# Side-chain changes in a minibinder against Clp protease

The target was Clp protease from Roseobacteraceae.

Target sequence: MPNRLTFATAQWQGETVLTLTGRIAEGDATRFNDYLESLEILPSQVYLNSPGGSVSDALTIGRALRAQSMNTVMSASDICLSACPYILAAGVTRIADPDAMIGVHQHYFGQNTVLPAFVAVEQIQRGQGEVMSYLQEMGVDPLIMQPALMTPSDEIYLLTPVEQSTYRLITNGEPA

Starting binder sequence: MEDYSSNEIIVPAARTFFKRAAERNPDAAADNAFLLEEIENSKDFEEKLQLLKQLYKGLSDVIE

This is the structural model for those sequences.
């Protein structure tokens, strides 16, 4: 998969469709906003295929999607792991094939380990509070954070189709 | 806020999912254990991902 998000648009049945593919790199939110500004016709649907990455960039991309009232879609062959679910959550309508794989886990300050422990804990707690508010604003049940917070950052909790519906991460998908 | 070592996440995802399935139905998990073994031995990201998809499809109903 790409080392940073690849943006592409296509026409499908008279609609402009956007695809986001690859790792969410730092700076991708800026690249995403610049990409949207370059488009003559804004997309109505966003297809996601991403193993995750920067949480900060994912939240910013998500708010940009919601501001344009875009929908998010997962095809059977696609993944949405780690930070990707925050972009998925931003769709006004959120659709996933039962075979699409969606996963969550704990977040942490991965490569920056020089902070004192009490400072790192405070920043993590603030970040979880911000994610909780974000999920509520997008219409996703914040209880989805329970399996995420119980799963170490070097693991991933794959949500079953039933769990995806239970937390309202997916709005119109049918259980497999 | 998150480290994105995404190319290395597939094996941990498979292990965690398999463990959840094994806790619910050990016999169904055992029938799919060869997929976990193949995932752990693969050195190709796309191969690992396709194998994980097979494991997920085979065991999602077991977890419910």
């Amino acid at each position: 998969m790409p080392n940073r998000l690849t943006f592409a648009t296509a026409q499908w049945q008279g609609e402009t469709v956007l695809t986001l593919t690859g790792r969410i790199a730092e700076g991708d939110a800026t690249r995403f906003n610049d990409y949207l500004e370059s488009l003559e016709i804004l997309p109505s649907q966003v297809y996601l295929n991403s193993p995750g990455g920067s949480v900060s960039d994912a939240l910013t991309i998500g708010r940009a999607l919601r501001a344009q009232s875009m929908n998010t879609v997962m095809s059977a062959s696609d993944i949405c792991l780690s930070a990707c679910p925050y972009i998925l959550a931003a769709g006004v309508t959120r659709i996933a094939d039962p075979d699409a794989m969606i996963g969550v886990h704990q977040h942490y300050f991965g490569q920056n380990t020089v902070l004192p422990a009490f400072v790192a804990v405070e920043q993590i707690q603030r970040g979880q509070g911000e994610v909780m508010s974000y999920l509520q604003e997008m219409g996703v049940d914040p209880l989805i954070m329970q399996p995420a917070l119980m799963t170490p950052s070097d693991e991933i909790y794959l949500l079953t189709p039933v769990e995806q519906s239970t937390y309202r991460l997916i709005t119109n998908g049918e259980p497999a | 806020m998150e480290d994105y070592s995404s190319n290395e996440i597939i094996v941990p995802a498979a292990r965690t999912f398999f463990k959840r399935a094994a806790e619910r139905n050990p016999d169904a998990a055992a029938d799919n254990a060869f997929l976990l073994e193949e995932i752990e031995n693969s050195k190709d990201f796309e191969e690992k991902l396709q194998l994980l998809k097979q494991l997920y499809k085979g065991l999602s109903d077991v977890i419910e």

All structures and binding effects described here were predicted by computation, and none was measured.

## Mutant 1: E2N/K53R

The pair E2N/K53R was predicted to outperform the starting design, the first reference. In the binder's N-terminal loop, Glu2 had rested against target His105 and shared a backbone hydrogen bond with Tyr108, whereas Asn2 only grazed that region. In helix 3, Arg53 kept lysine's hydrogen bond to the target's Ser77 backbone and also reached that of Ala76. Arginine's broad guanidinium group suits neighbouring carbonyls, though neither change was tested alone. This mutant became the reference.

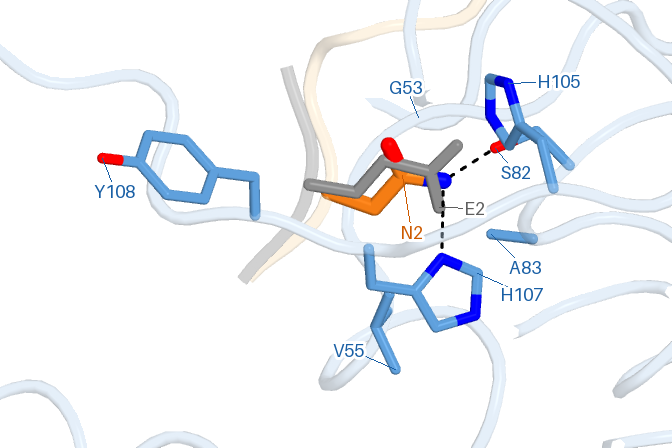
E2N, with the old side chain in gray, the new in orange, and target residues including His105 and Tyr108 in blue. In every panel, a dashed line is a polar contact in that particular model; the text counts only contacts that most of the models share.

## Mutant 2: M1Q/Y4F

I'd call M1Q/Y4F neutral for predicted binding, and the reference stood. Binder Met1 had lain against target Phe109, while Gln1 merely brushed Tyr108 and Gln111. In the same binder loop, the ring at position 4 moved from target Tyr108 to Ser82 and His105, apparently an even exchange.

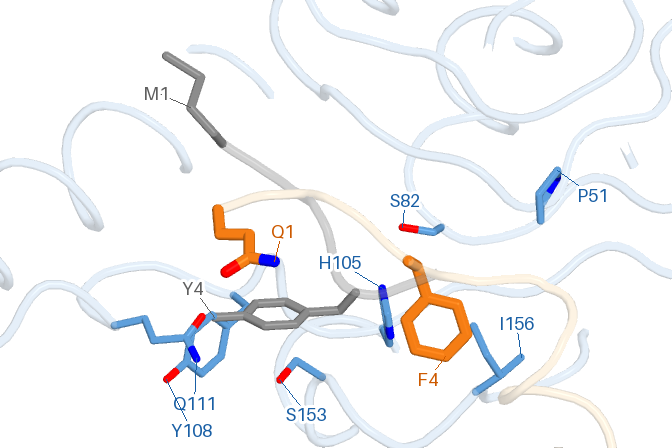
M1Q and Y4F, with target Ser82, His105, Tyr108 and Gln111.

## Mutant 3: Y4F

For the binder carrying Y4F alone, predicted association was on par with the reference, which was retained. Phe4 again left target Tyr108 for Ser82 and His105, and its backbone hydrogen-bonded to target Arg23. The tyrosine hydroxyl therefore seemed dispensable, and by comparison M1Q had made little difference.

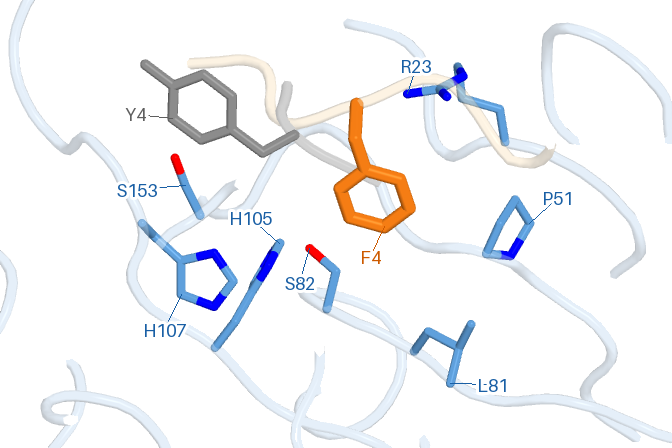
Y4F, with target Arg23, Ser82 and His105.

## Mutant 4: R20L/L52I

According to the structural model, R20L/L52I greatly decreased binding, and the binder could not be placed reliably. Arg20, in helix 1, had hydrogen-bonded to target Tyr157 and the Leu158 backbone and formed a salt bridge with Glu163. A leucine side chain can do none of this. In helix 3, isoleucine's branching may also have disturbed the fit of Leu52 against target Met101 and Leu158.

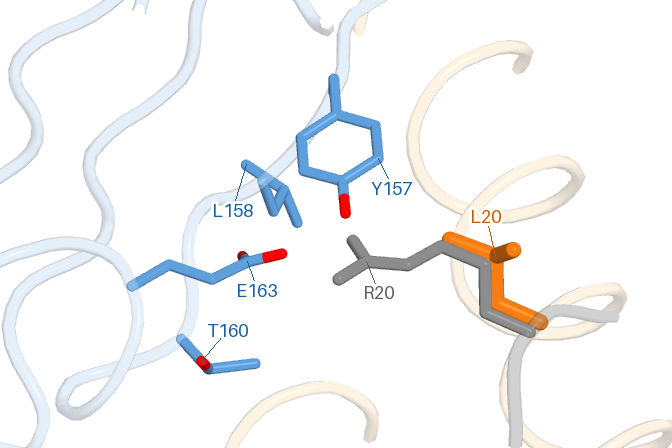
R20L, with target Tyr157, Leu158 and Glu163.

## Mutant 5: R20F/E64L

R20F/E64L fell far short of the reference in the predictions, and no dependable binding arrangement emerged. Besides Arg20, the binder gave up its C-terminal Glu64, which had hydrogen-bonded to target Thr160 and the Val162 backbone. Both changes offered hydrocarbon to polar partners, so either could have been costly.

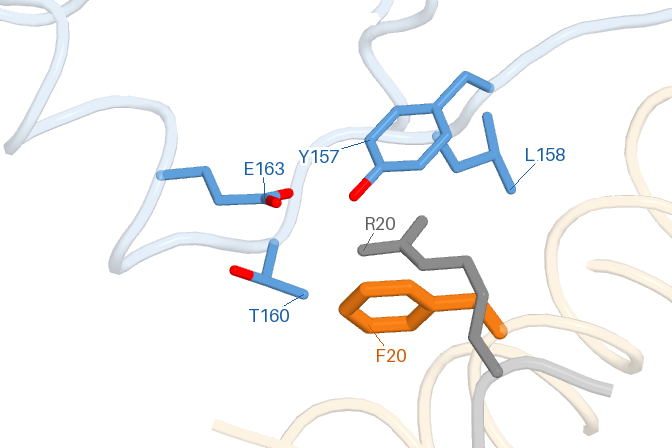
R20F, with target Tyr157, Thr160 and Glu163.

## Mutant 6: S60N/I63Q

I'd count S60N/I63Q a loss for predicted binding. Ser60 and Ile63, late in the binder's helix 3, had both leaned on target Thr160. Asn60 only skimmed it, Gln63 found no lasting partner, and binder Tyr56 and Glu64 also lost interactions with that threonine. The amides probably fitted this spot less well than a small hydroxyl and a nonpolar side chain.

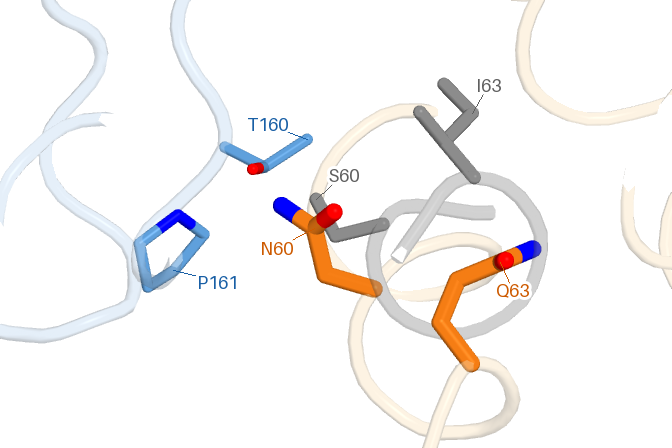
S60N and I63Q, with target Thr160 and Pro161.

## Mutant 7: M1W/R53W

With M1W/R53W, modelled association was strongly disfavored relative to the reference. Binder Trp1 lay against target His107 and Gly127 instead of Phe109. Binder Trp53 touched target Asp99 and Met101 but lacked arginine's hydrogen bonds to the Ala76 and Ser77 backbone. Aromatic bulk seemed a poor substitute for those bonds, although the effects of the two changes could not be separated.

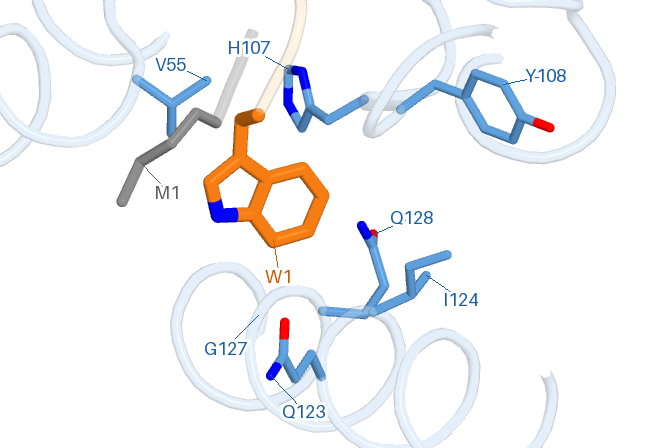
M1W, with target His107, Tyr108 and Gly127.

## Mutant 8: Y56Q/E64D

In the model, Y56Q/E64D weakened binding sharply. The binder's Tyr56, in helix 3, had covered target Met101, Leu158 and Thr160 while hydrogen-bonding to Gln164 and the Leu159 backbone. Gln56 bonded only to the target's Ala100 backbone. The shorter Asp64 still held target Thr160 but lost the bond to the Val162 backbone. Removal of the ring was plausibly the greater cost.

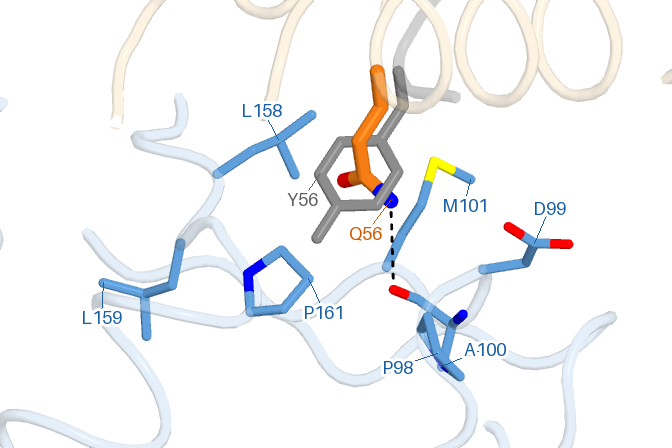
Y56Q, with target Ala100, Met101, Leu158 and Leu159.

## Mutant 9: N2L/A13I

The set N2L/A13I was predicted to underperform the reference. Binder position 2 remained scarcely engaged. In helix 1, Ile13 reached target Leu158 as well as Ile156, but binder Leu52 lost Leu158, and binder Tyr56 lost target Thr160. The larger side chain may have gained its contact by crowding out helix 3.

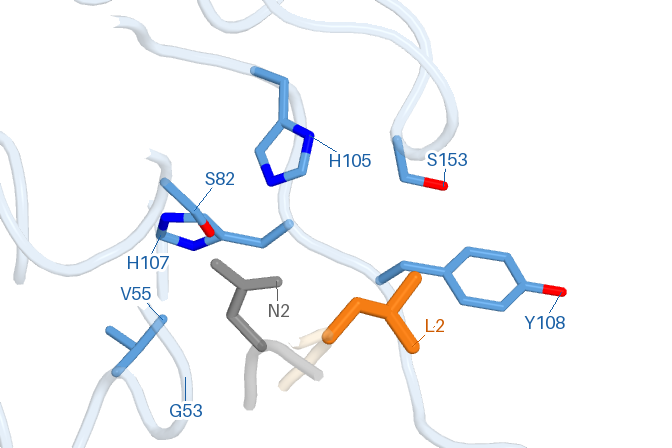
N2L, with target Val55, His107 and Tyr108.

## Mutant 10: S5N

I'd rate S5N a draw for computed binding, and it was not kept. Ser5, in the binder's N-terminal loop, had hydrogen-bonded to the backbone of target Pro51, whereas Asn5 made only glancing contact with target Arg23. Such a bond may be worth little in a loop where water can replace it.

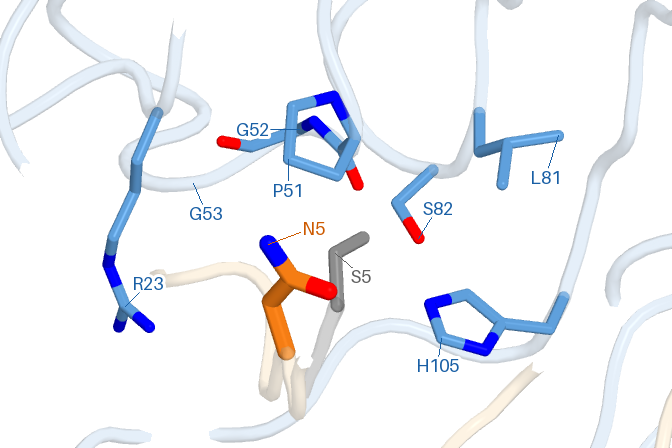
S5N, with target Arg23 and Pro51.

## Mutant 11: Y4F/L49R

For the binder carrying Y4F/L49R, predicted association was far less favorable than for the reference. Phe4 now met target Ile156. In helix 3, Leu49 had lightly touched target Ile79 and Met101; Arg49 pressed on Ile79 and bonded to the Ser77 backbone, which lost its bond to binder Arg53. Since Y4F alone had been neutral, L49R was the likelier cause, perhaps through competition between the arginines or charge beside a nonpolar patch.

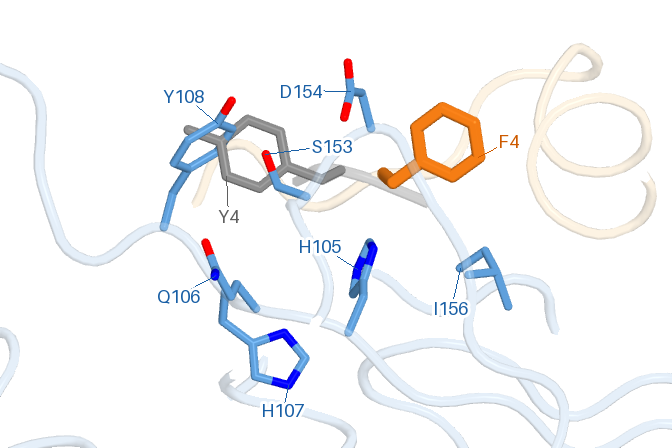
Y4F, with target His105, Tyr108 and Ile156.

## Mutant 12: F17L

According to the model, F17L decreased binding. Phe17, in the binder's helix 1, had spanned target Leu158 and Thr160, while Leu17 hardly reached Leu158. This single change suggested that hydrophobicity was insufficient without the ring's length and breadth.

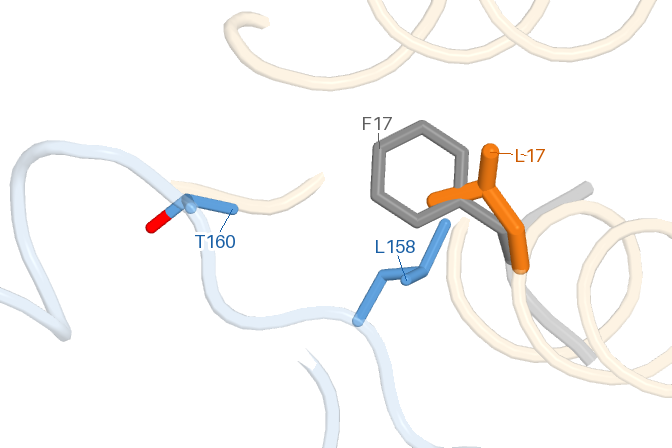
F17L, with target Leu158 and Thr160.

## Mutant 13: I9V/R20E

I9V/R20E was computed to trail the reference by a wide margin. In helix 1, Val9 kept target Ile156 but exchanged Asp154 and Glu155 for Leu81. Binder Glu20 still lay on target Tyr157, without arginine's hydrogen bonds or salt bridge. Placing a negative charge near target Glu163 probably added repulsion, though valine's share remained unknown.

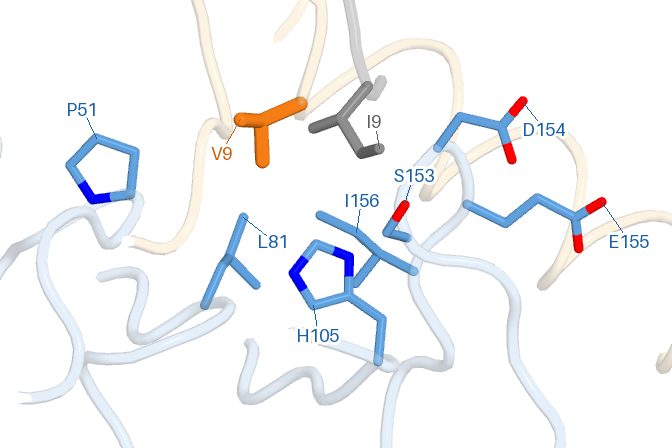
I9V, with target Leu81, Asp154, Glu155 and Ile156.

## Mutant 14: M1N/P12F

I'd call M1N/P12F a winner for predicted binding, and it became the reference. In helix 1, Pro12 had touched target Glu155, and Phe12 extended over Asp154 too. Binder Asn1 gave up target Phe109 and just grazed Asn112. The binder shifted, bringing its Ser6, Ala13 and Thr16 against target Met1, Leu158 and Ile156, respectively, while its Arg53 left target Met101. A broader side chain and a helix freed of proline could both have helped, but P12F was not tested alone.

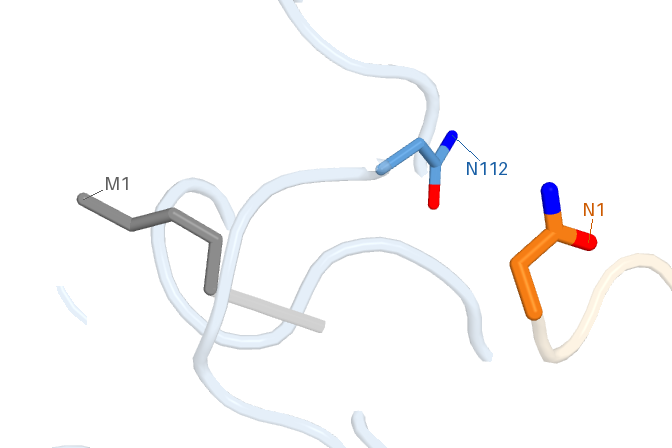
M1N, with target Asn112 and the old binder superimposed on the new pose.

## Mutant 15: L49V

With L49V, modelled association was favored over the reference, and the change was carried forward. Binder Leu49 had by now settled on target Ile79, whereas Val49 only brushed Ile79 and Met101. Binder Arg53, however, regained its contact with Met101. The smaller residue may have left its helical neighbour room to seat better.

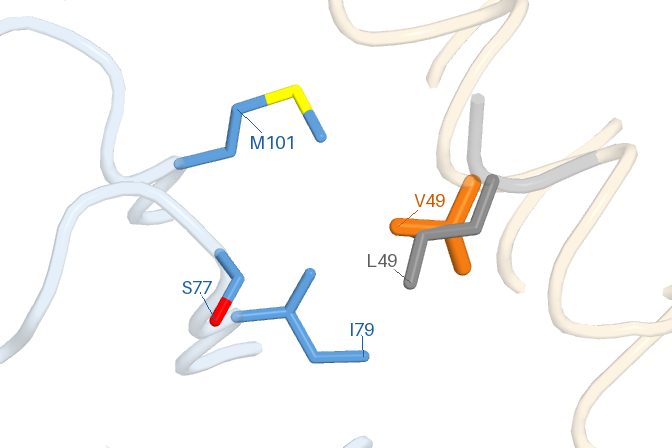
L49V, with target Ser77, Ile79 and Met101.

## Mutant 16: F12S/R20Y

The model indicated that F12S/R20Y greatly reduced binding. Binder Ser12 traded the ring's packing on target Asp154 for a hydrogen bond to its backbone. Binder Tyr20 scarcely met target Tyr157 and reproduced none of arginine's polar interactions, and binder Thr16 lost its bond to target Glu155. The result again suggested a need for arginine, although losing Phe12 may have contributed.

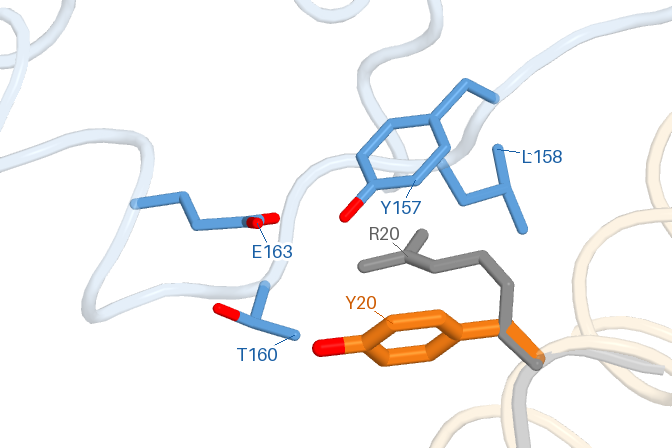
R20Y, with target Tyr157, Leu158 and Glu163.

## Mutant 17: E46D/K57R

The pair E46D/K57R matched the reference in predicted binding and was not adopted. Both changes conserved charge in the binder's helix 3. Neither acid at position 46 engaged the target consistently, and Arg57 preserved lysine's salt bridge with target Asp99, which seemed to accept either cation.

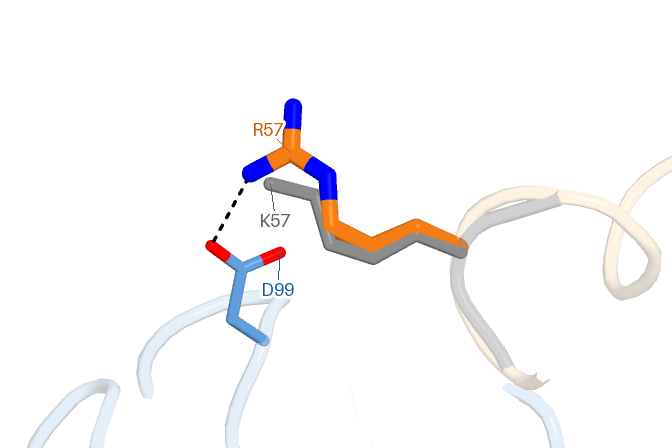
K57R, with target Asp99.

## Mutant 18: A13F

I'd judge A13F a heavy loss for predicted binding, with no trustworthy placement of the binder. Its Ala13 had nestled against target Ile156 and Leu158, where a phenyl ring probably could not fit. The milder setback with isoleucine, in N2L/A13I, was consistent with a size limit.

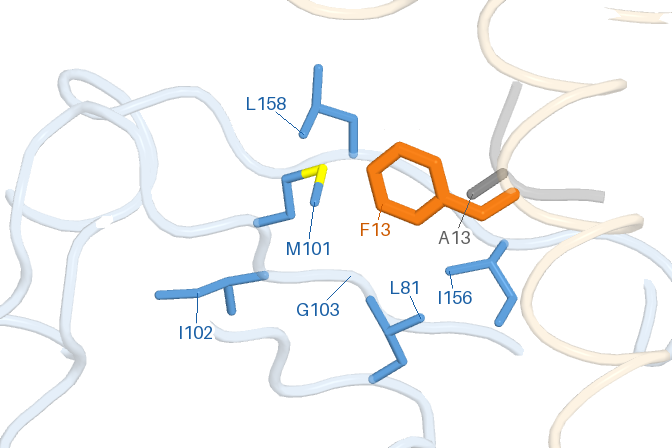
A13F, with target Met101, Ile156 and Leu158.

## The final design: M1N/E2N/P12F/L49V/K53R

Mutant 15 was the best design overall. It was predicted to bind far better than the starting design, and its interface was modelled with confidence.

Final binder sequence: NNDYSSNEIIVFAARTFFKRAAERNPDAAADNAFLLEEIENSKDFEEKVQLLRQLYKGLSDVIE

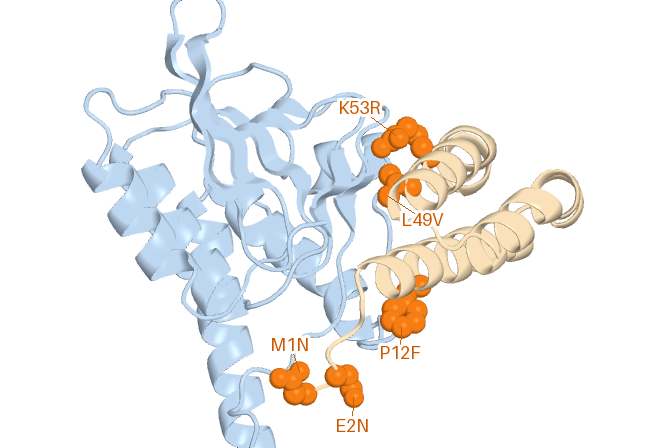
The final complex, with the target in pale blue, the binder in pale orange and side chains that differ from the start as orange spheres.

## What the target wants from a binder

The predictions favored close packing around target Met101, Ile156 and Leu158, bordered by polar anchors. On the binder's helix 1, that meant a small Ala13, an aromatic Phe17, and Arg20 reaching target Tyr157 and Glu163. Every mutant lacking Arg20 fared far worse, though each carried a second change. Phe12 arrived in a favorable pair.

On helix 3, the favored binder combined a compact Val49, nonpolar Leu52, Arg53 for backbone hydrogen bonds, Tyr56 for both packing and hydrogen bonding, and a cation at 57 facing target Asp99. Its Ile63 and Glu64 closed around target Thr160. The binder's N-terminal loop was more forgiving.

The predictions argued against bulk at binder position 13, a smaller side chain at 17 and arginine at 49. On the evidence of paired changes, they also discouraged amides at 60 and 63 and replacement of Arg20, Arg53 or Tyr56 by side chains unable to keep their hydrogen bonds.